User: The target is a fungal aspartate-semialdehyde dehydrogenase, possibly just one domain of it: MAPQAPINVGILGATGTVGQRFILLLSTHPFFKIHALGASSRSAGHPYVKAVKWKQASPIPETVREMIVQECKPEGAFKDCGVVFSGLDADVAGDIGMVVSDRIIP
The starting minibinder, 68 residues long, is: PVEDIEAPKEDLDDAILEAIDRALSEGDPRTIIRLYEEPDEEDPDERYLYLEIIFFGSGNRIRIRFVN

Modelled complex:
Amino acid sequence: MAPQAPINVGILGATGTVGQRFILLLSTHPFFKIHALGASSRSAGHPYVKAVKWKQASPIPETVREMIVQECKPEGAFKDCGVVFSGLDADVAGDIGMVVSDRIIP
Amino acid sequence: PVEDIEAPKEDLDDAILEAIDRALSEGDPRTIIRLYEEPDEEDPDERYLYLEIIFFGSGNRIRIRFVN
Repeated sequence: MAPQAPINVGILGATGTVGQRFILLLSTHPFFKIHALGASSRSAGHPYVKAVKWKQASPIPETVREMIVQECKPEGAFKDCGVVFSGLDADVAGDIGMVVSDRIIP
Repeated sequence: PVEDIEAPKEDLDDAILEAIDRALSEGDPRTIIRLYEEPDEEDPDERYLYLEIIFFGSGNRIRIRFVN
């Protein structure tokens, strides 16, 4: 049986409490791969473990610890994501959602 | 169309997992899943947690309000 390729997932607001929750739930899901972590410009360029104040009872999943956080932009790894999870405030998430949806259906 | 649904907070993880399964079965990978708090329109001292699923292919949205 050949495994299906996992769907690439992007997390907006990855250092916030909601983002941390998404990461925990997604890290155990067999069909998703956390591919992009988005946060503020102050966090961008740093490994996730260094950028986050982790608040969850479970430890940081190993798969994301050393991932380099990027800005919440439609560039880089976010272009390869099929599903986006957003823990940003409602007014900010609207703009970021449009950025991810800029991918044109052929 | 848009659907507002209420659910207990205990179901949050199950609701997120169901949203994930829904995105997989739709066959359209352009799905946005949002989790956010927002104040109630009538009582600004009341804040509710929302899970919203936006399916860009169909334009449908589902929003779940979590209550205690």
Where do they meet?

Model: The binder's first helix lays Ile16, Ile20 and Leu24 against a largely hydrophobic target patch that includes Phe22, Leu25, Phe31, Phe32 and Phe85. Its second strand pairs with the target's Val84 and Ser86 through backbone hydrogen bonds. All structures and binding changes here are computed, not measured in the lab.

User: Would D13W with P29W tighten or loosen the grip on the target?

Model: Loosen it greatly, the predictions say. The binder's helical Asp13 forms a salt bridge with target Arg21, while its loop residue Pro29 grazes target Gly82. The variant has no reliable pose. Losing the charge pair may matter, but so may the bulk of either tryptophan. The starting design remains the incumbent, the best so far.

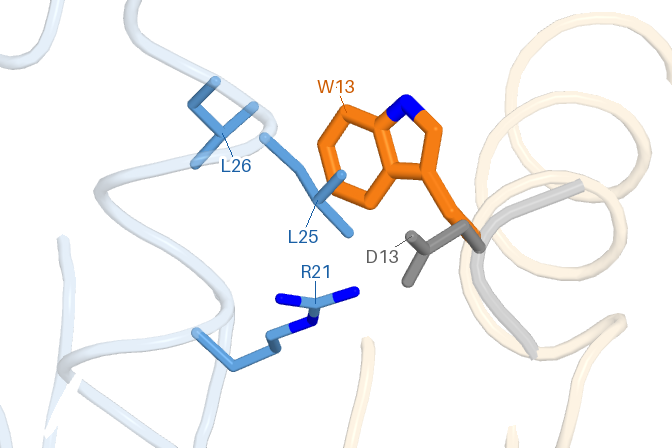
D13W, with the variant laid onto the earlier pose near target Arg21, Leu25 and Leu26; the old side chain is gray, the new one orange and the target's residues blue. Here and below, any dashes link polar atoms that lie close in one sampled model; the discussion ignores those that don't recur across predictions.

User: I33V with F56S: keep or toss, binding-wise?

Model: Either; predicted binding hardly changes, so the incumbent stays. On the binder's pairing strand, Val33 preserves the backbone bonds and the contact with target Phe85, and adds Phe22. Like isoleucine, valine is beta-branched and suits a strand. In a binder loop, Ser56 gives up phenylalanine's contact with target Ser101 and only brushes Ile105.

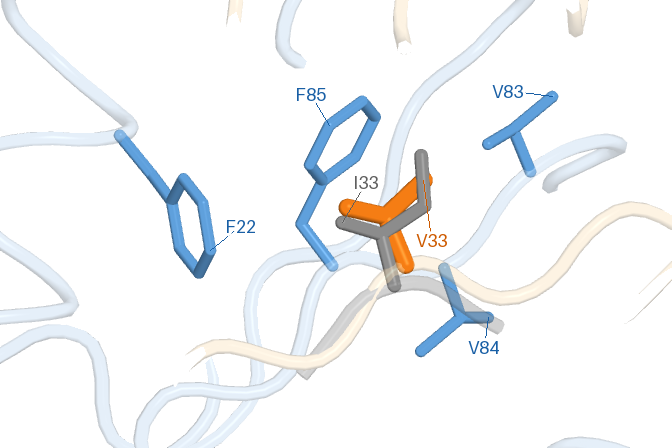
I33V beside target Phe22, Val84 and Phe85.

User: What's the binding outcome of L24I?

Model: No meaningful shift is predicted, and it isn't adopted. On the binder's helix, Ile24 loses leucine's contact with target Ile7 but still rests against Phe31 and Phe32. Those rings seem content with either hydrophobic shape.

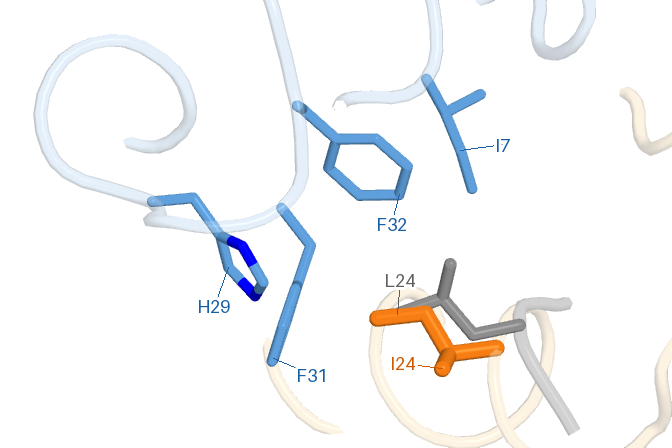
L24I beside target Ile7, Phe31 and Phe32.

User: Would F56A tighten or loosen the grip?

Model: Neither, likely, so the incumbent stands. Binder Ala56 makes no lasting target contact, which suggests that the ring against target Ser101 contributes little. A new hydrogen bond from binder Asp21 to target His29 could also offset a loss.

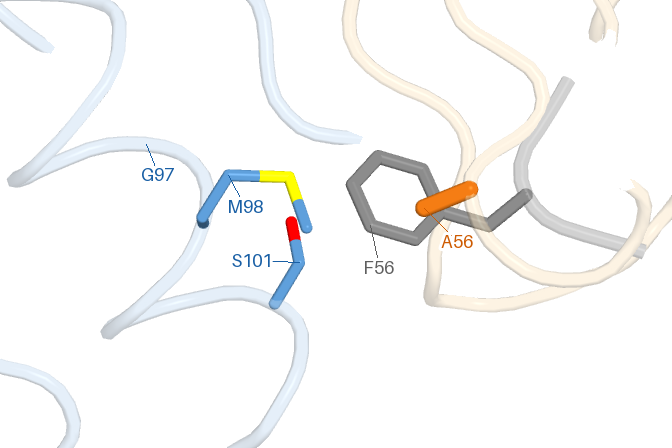
F56A near target Gly97, Met98 and Ser101.

User: I20M: keep or toss?

Model: Keep; predicted binding improves greatly, making this the incumbent. Binder Met20 retains isoleucine's contacts with target His29, Phe32 and Phe85 and also reaches Leu25 and Leu26. Its longer, flexible side chain probably fills this hydrophobic pocket more completely.

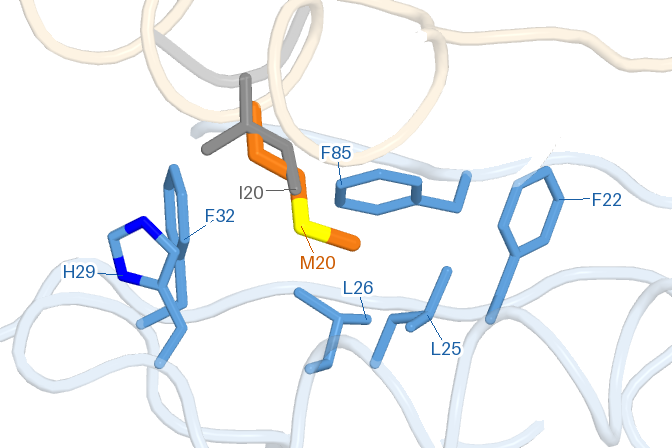
I20M among target Leu25, Leu26, His29, Phe32 and Phe85.

User: What's the binding outcome of P29I with Y36F?

Model: A predicted reduction, so both are dropped. Binder Ile29 skims target Gly82 as proline does. On the binder's strand, Tyr36 lightly touches target Leu88 and Ala90, and Phe36 only Leu88. Such faint contacts don't explain the loss.

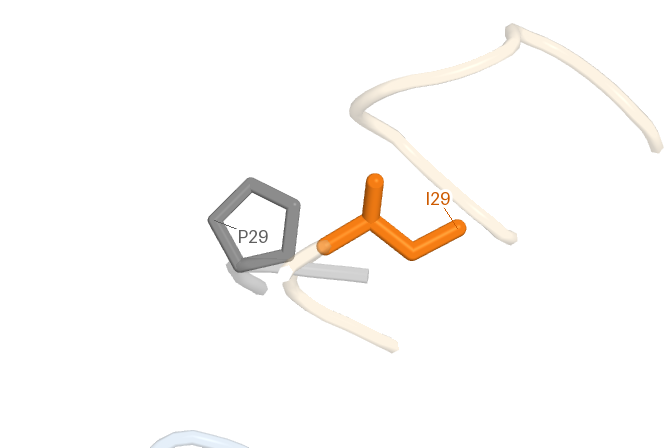
P29I, with no target residue close enough to be drawn.

User: Would I33L with R34N tighten or loosen the grip?

Model: Loosen it sharply, as modelled, and neither is kept. Binder Leu33 retains the backbone pairing and target Phe85. Binder Asn34 even hydrogen-bonds to target Ser86, which arginine merely grazes. The contacts offer no explanation, though both new residues generally favor strands less than those they replace.

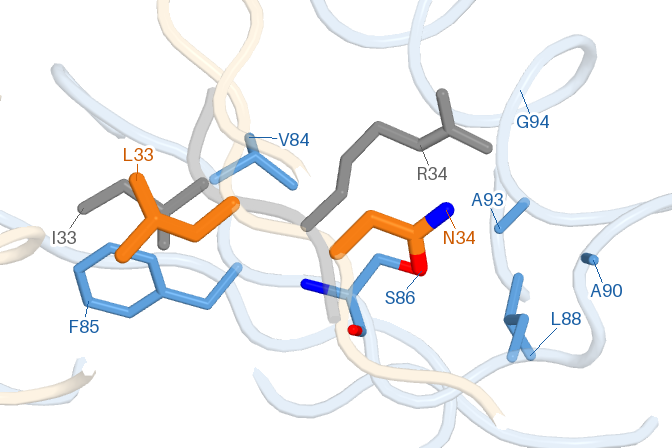
I33L and R34N beside target Val84, Phe85, Ser86 and Ala90.

User: L24A with F56N: keep or toss?

Model: Toss; predicted binding worsens. Binder Ala24 still meets target Phe31 and Phe32 but loses Ile7, while binder Asn56 trades target Val100 and Ser101 for Ile105. Since position 56 tolerates alanine in the starting design, thinner packing at 24 is the likelier cause, though it isn't isolated.

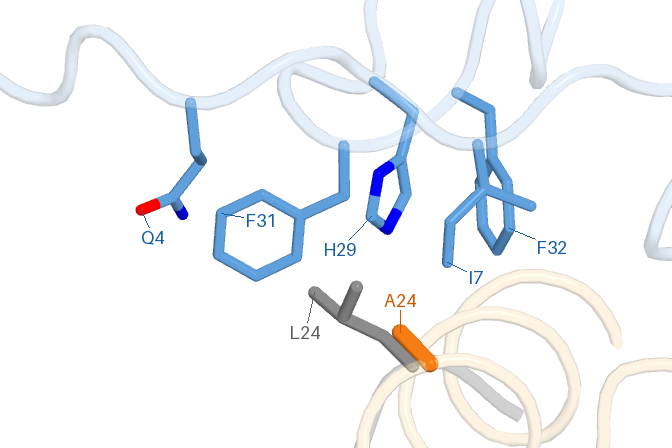
L24A near target Ile7, Phe31 and Phe32.

User: What's the binding outcome of I33M?

Model: A large predicted reduction, so Ile33 stays. Binder Met33 adds contact with target Phe22 but loses the backbone bond to Val84. The binder's Met20 also parts from target Leu25, and its Leu35 from Phe22. A long side chain here seems to unsettle both the strand pairing and its neighbors.

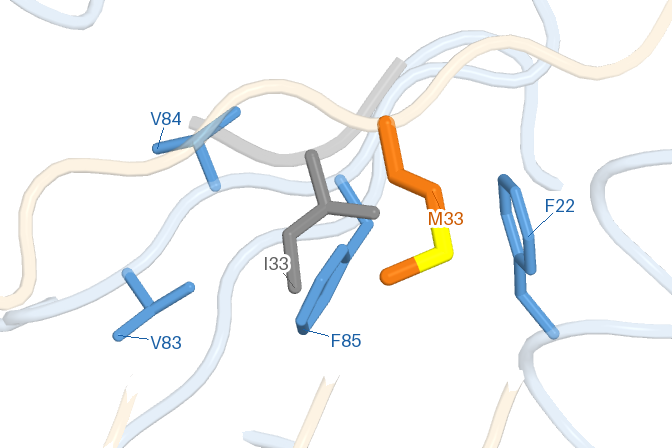
I33M beside target Phe22, Val84 and Phe85.

User: Would L24Q with R34N tighten or loosen the grip?

Model: The predictions say loosen it, so the incumbent holds. Binder Gln24 keeps target Ile7 and Phe31 but loses Phe32, and binder Asn34 only brushes target Ser86. A polar amide plausibly suits this greasy patch poorly, but Asn34 may share the blame.

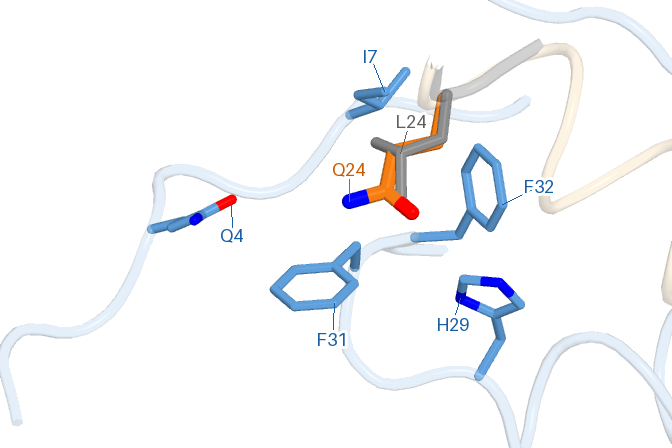
L24Q near target Ile7, Phe31 and Phe32.

User: M20W with R30H: keep or toss?

Model: Toss; predicted binding falls steeply, and no dependable pose emerges. Binder Met20 is closely surrounded, whereas its loop residue Arg30 only skims target Gly82, Asp102 and Ile104. Tryptophan may overfill the pocket, although the replacements can't be separated.

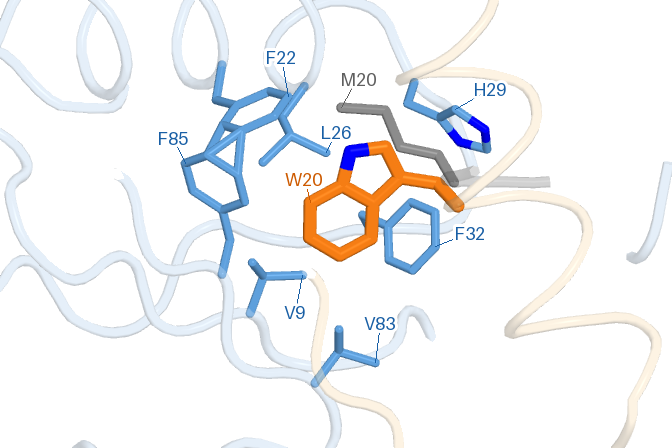
M20W with target Phe22, Leu26, His29, Phe32 and Phe85.

User: What's the binding outcome of I16F?

Model: A large reduction in predicted binding, so it is discarded. Binder Phe16 keeps target Phe22 and Leu25 and extends to Leu26 and Phe85, which binder Met20 already touches. Met20 loses target Leu25, suggesting that the ring crowds its helical neighbor. More contacts need not mean a better fit.

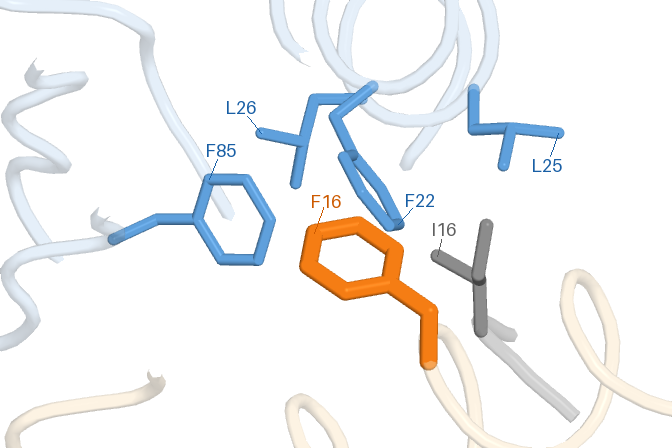
I16F among target Phe22, Leu25, Leu26 and Phe85.

User: Would L35H with F56I tighten or loosen the grip?

Model: Loosen it greatly, by prediction, so neither stays. On the binder's strand, His35 keeps leucine's contacts with target Val18 and Phe22 and its backbone bond to Ser86. Binder Ile56 leaves target Val100 and Ser101 and scarcely reaches Ile105. I suspect the polar ring against hydrophobic partners, but this pair can't establish that.

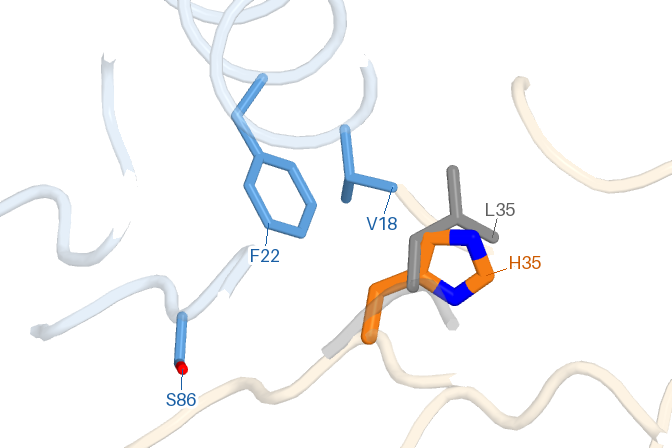
L35H beside target Val18, Phe22 and Ser86.

User: L35R: keep or toss?

Model: Toss; modelled binding worsens greatly. Binder Arg35 has the same target partners as leucine, so the contacts alone don't explain it. Burying a charge against target Val18 and Phe22 is probably costly, and a preference for nonpolar side chains would fit the histidine variant too.

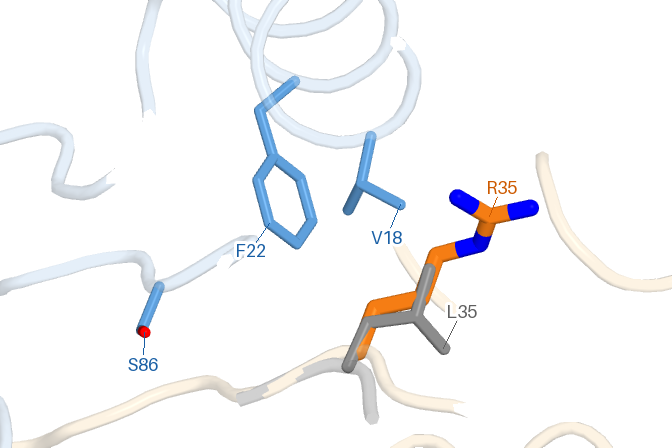
L35R beside target Val18, Phe22 and Ser86.

User: What's the binding outcome of I32L?

Model: A predicted improvement, and it joins Met20 in the incumbent. On the binder's pairing strand, Ile32 touches target Val100, whereas Leu32 lies against Val84, Gly97 and Met98. Binder Phe56 gains target Met98 as well. Branching farther from the backbone may let leucine settle between the target's strand and helix.

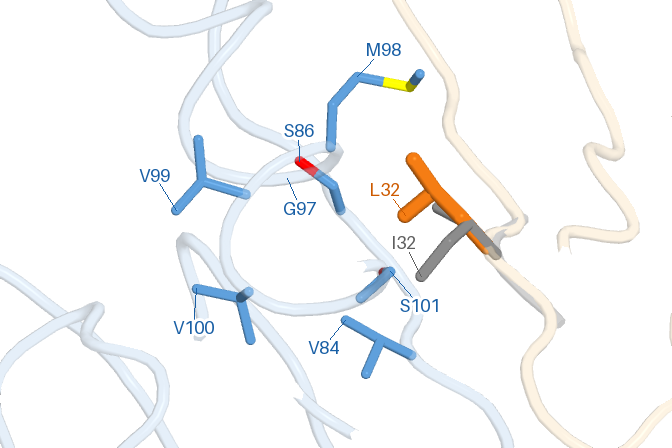
I32L near target Val84, Gly97, Met98 and Val100.

User: Would M20L with L32F tighten or loosen the grip?

Model: Loosen it a great deal, in the predictions, so both are rejected. Binder Leu20 holds target Leu26 and Phe32 but loses Leu25, His29 and Phe85. Binder Phe32 keeps leucine's partners and adds target Ser86. The emptier pocket around position 20 is a plausible cause, though the larger ring at 32 could contribute.

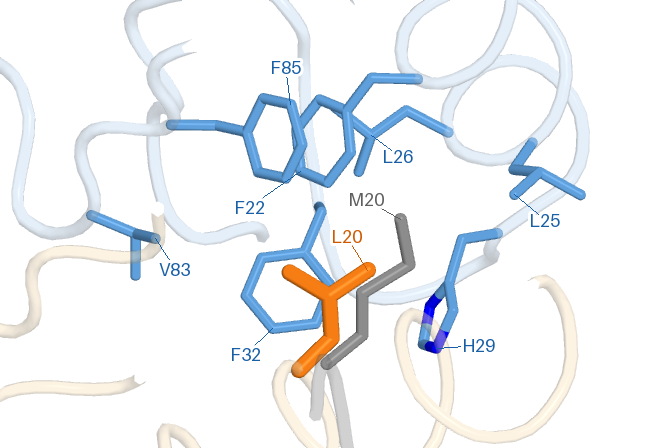
M20L among target Leu25, Leu26, His29, Phe32 and Phe85.

User: L24I with F56K: keep or toss?

Model: Keep; predicted binding improves, and both enter the incumbent. Binder Ile24 swaps target Ile7 for Pro3 while retaining Phe31 and Phe32. Binder Lys56 leaves target Met98 and Ser101, forms a salt bridge with Asp102, hydrogen-bonds to the Ile105 backbone and lies along Ile105 and Pro106. Binder Arg30 gives up its own bridge to target Asp102 and bonds to the Pro106 backbone. L24I alone is neutral in the starting design, which points toward lysine, but the background differs and the credit remains uncertain.

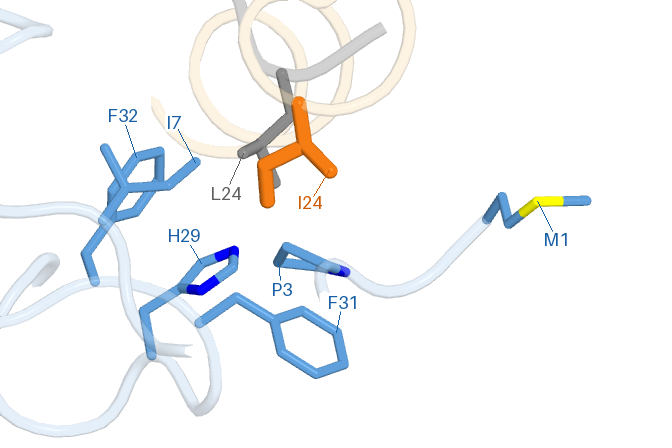
L24I near target Pro3, Ile7, Phe31 and Phe32.

User: What's the binding outcome of P8R?

Model: No meaningful predicted shift, so Pro8 stays. This position on the binder's first strand makes no steady target contact as proline or arginine, leaving the new charge without a target partner.

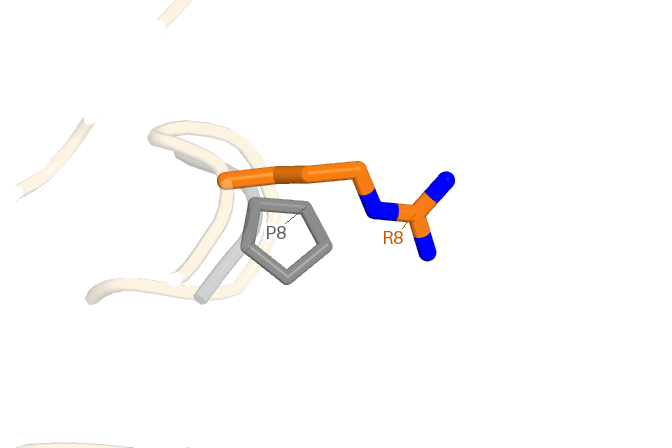
P8R, with no target residue near enough to be drawn.

User: Which design is best overall?

Model: The one carrying I20M, L24I, I32L and F56K, predicted to bind far better than the start, with a confidently modelled interface: PVEDIEAPKEDLDDAILEAMDRAISEGDPRTLIRLYEEPDEEDPDERYLYLEIIFKGSGNRIRIRFVN

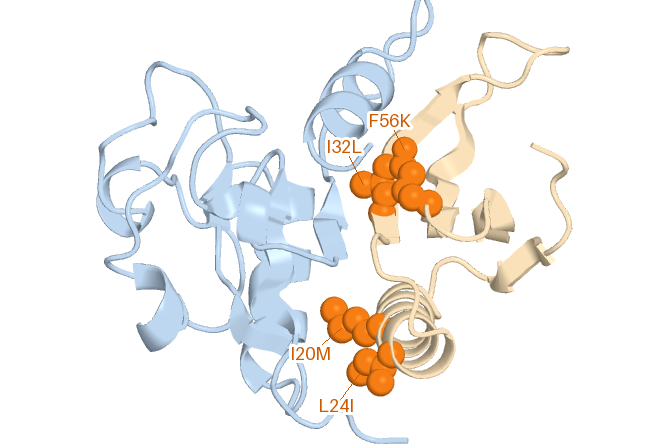
The whole final complex, with the target pale blue, the binder pale orange and the side chains that differ from the start as orange spheres.

User: So what does this target want from a binder?

Model: The predictions favor a snug hydrophobic helix beside a paired strand. On the binder's helix, that means isoleucine at 16, methionine at 20 reaching target Leu25, Leu26 and Phe85, and leucine or isoleucine at 24 against target Phe31 and Phe32. On its strand, they favor leucine at 32, isoleucine or perhaps valine at 33, and leucine at 35 against target Val18 and Phe22, with the backbone bonds to target Val84 and Ser86 intact.

At the edges, the best model pairs binder Asp13, Arg34 and Lys56 with target Arg21, Asp95 and Asp102 respectively, though none of these salt bridges is tested alone. The clearest things to avoid are phenylalanine at binder position 16, methionine at 33 and arginine at 35. Paired replacements also caution, less firmly, against tryptophan or leucine at 20, a tiny or polar residue at 24, and histidine at 35.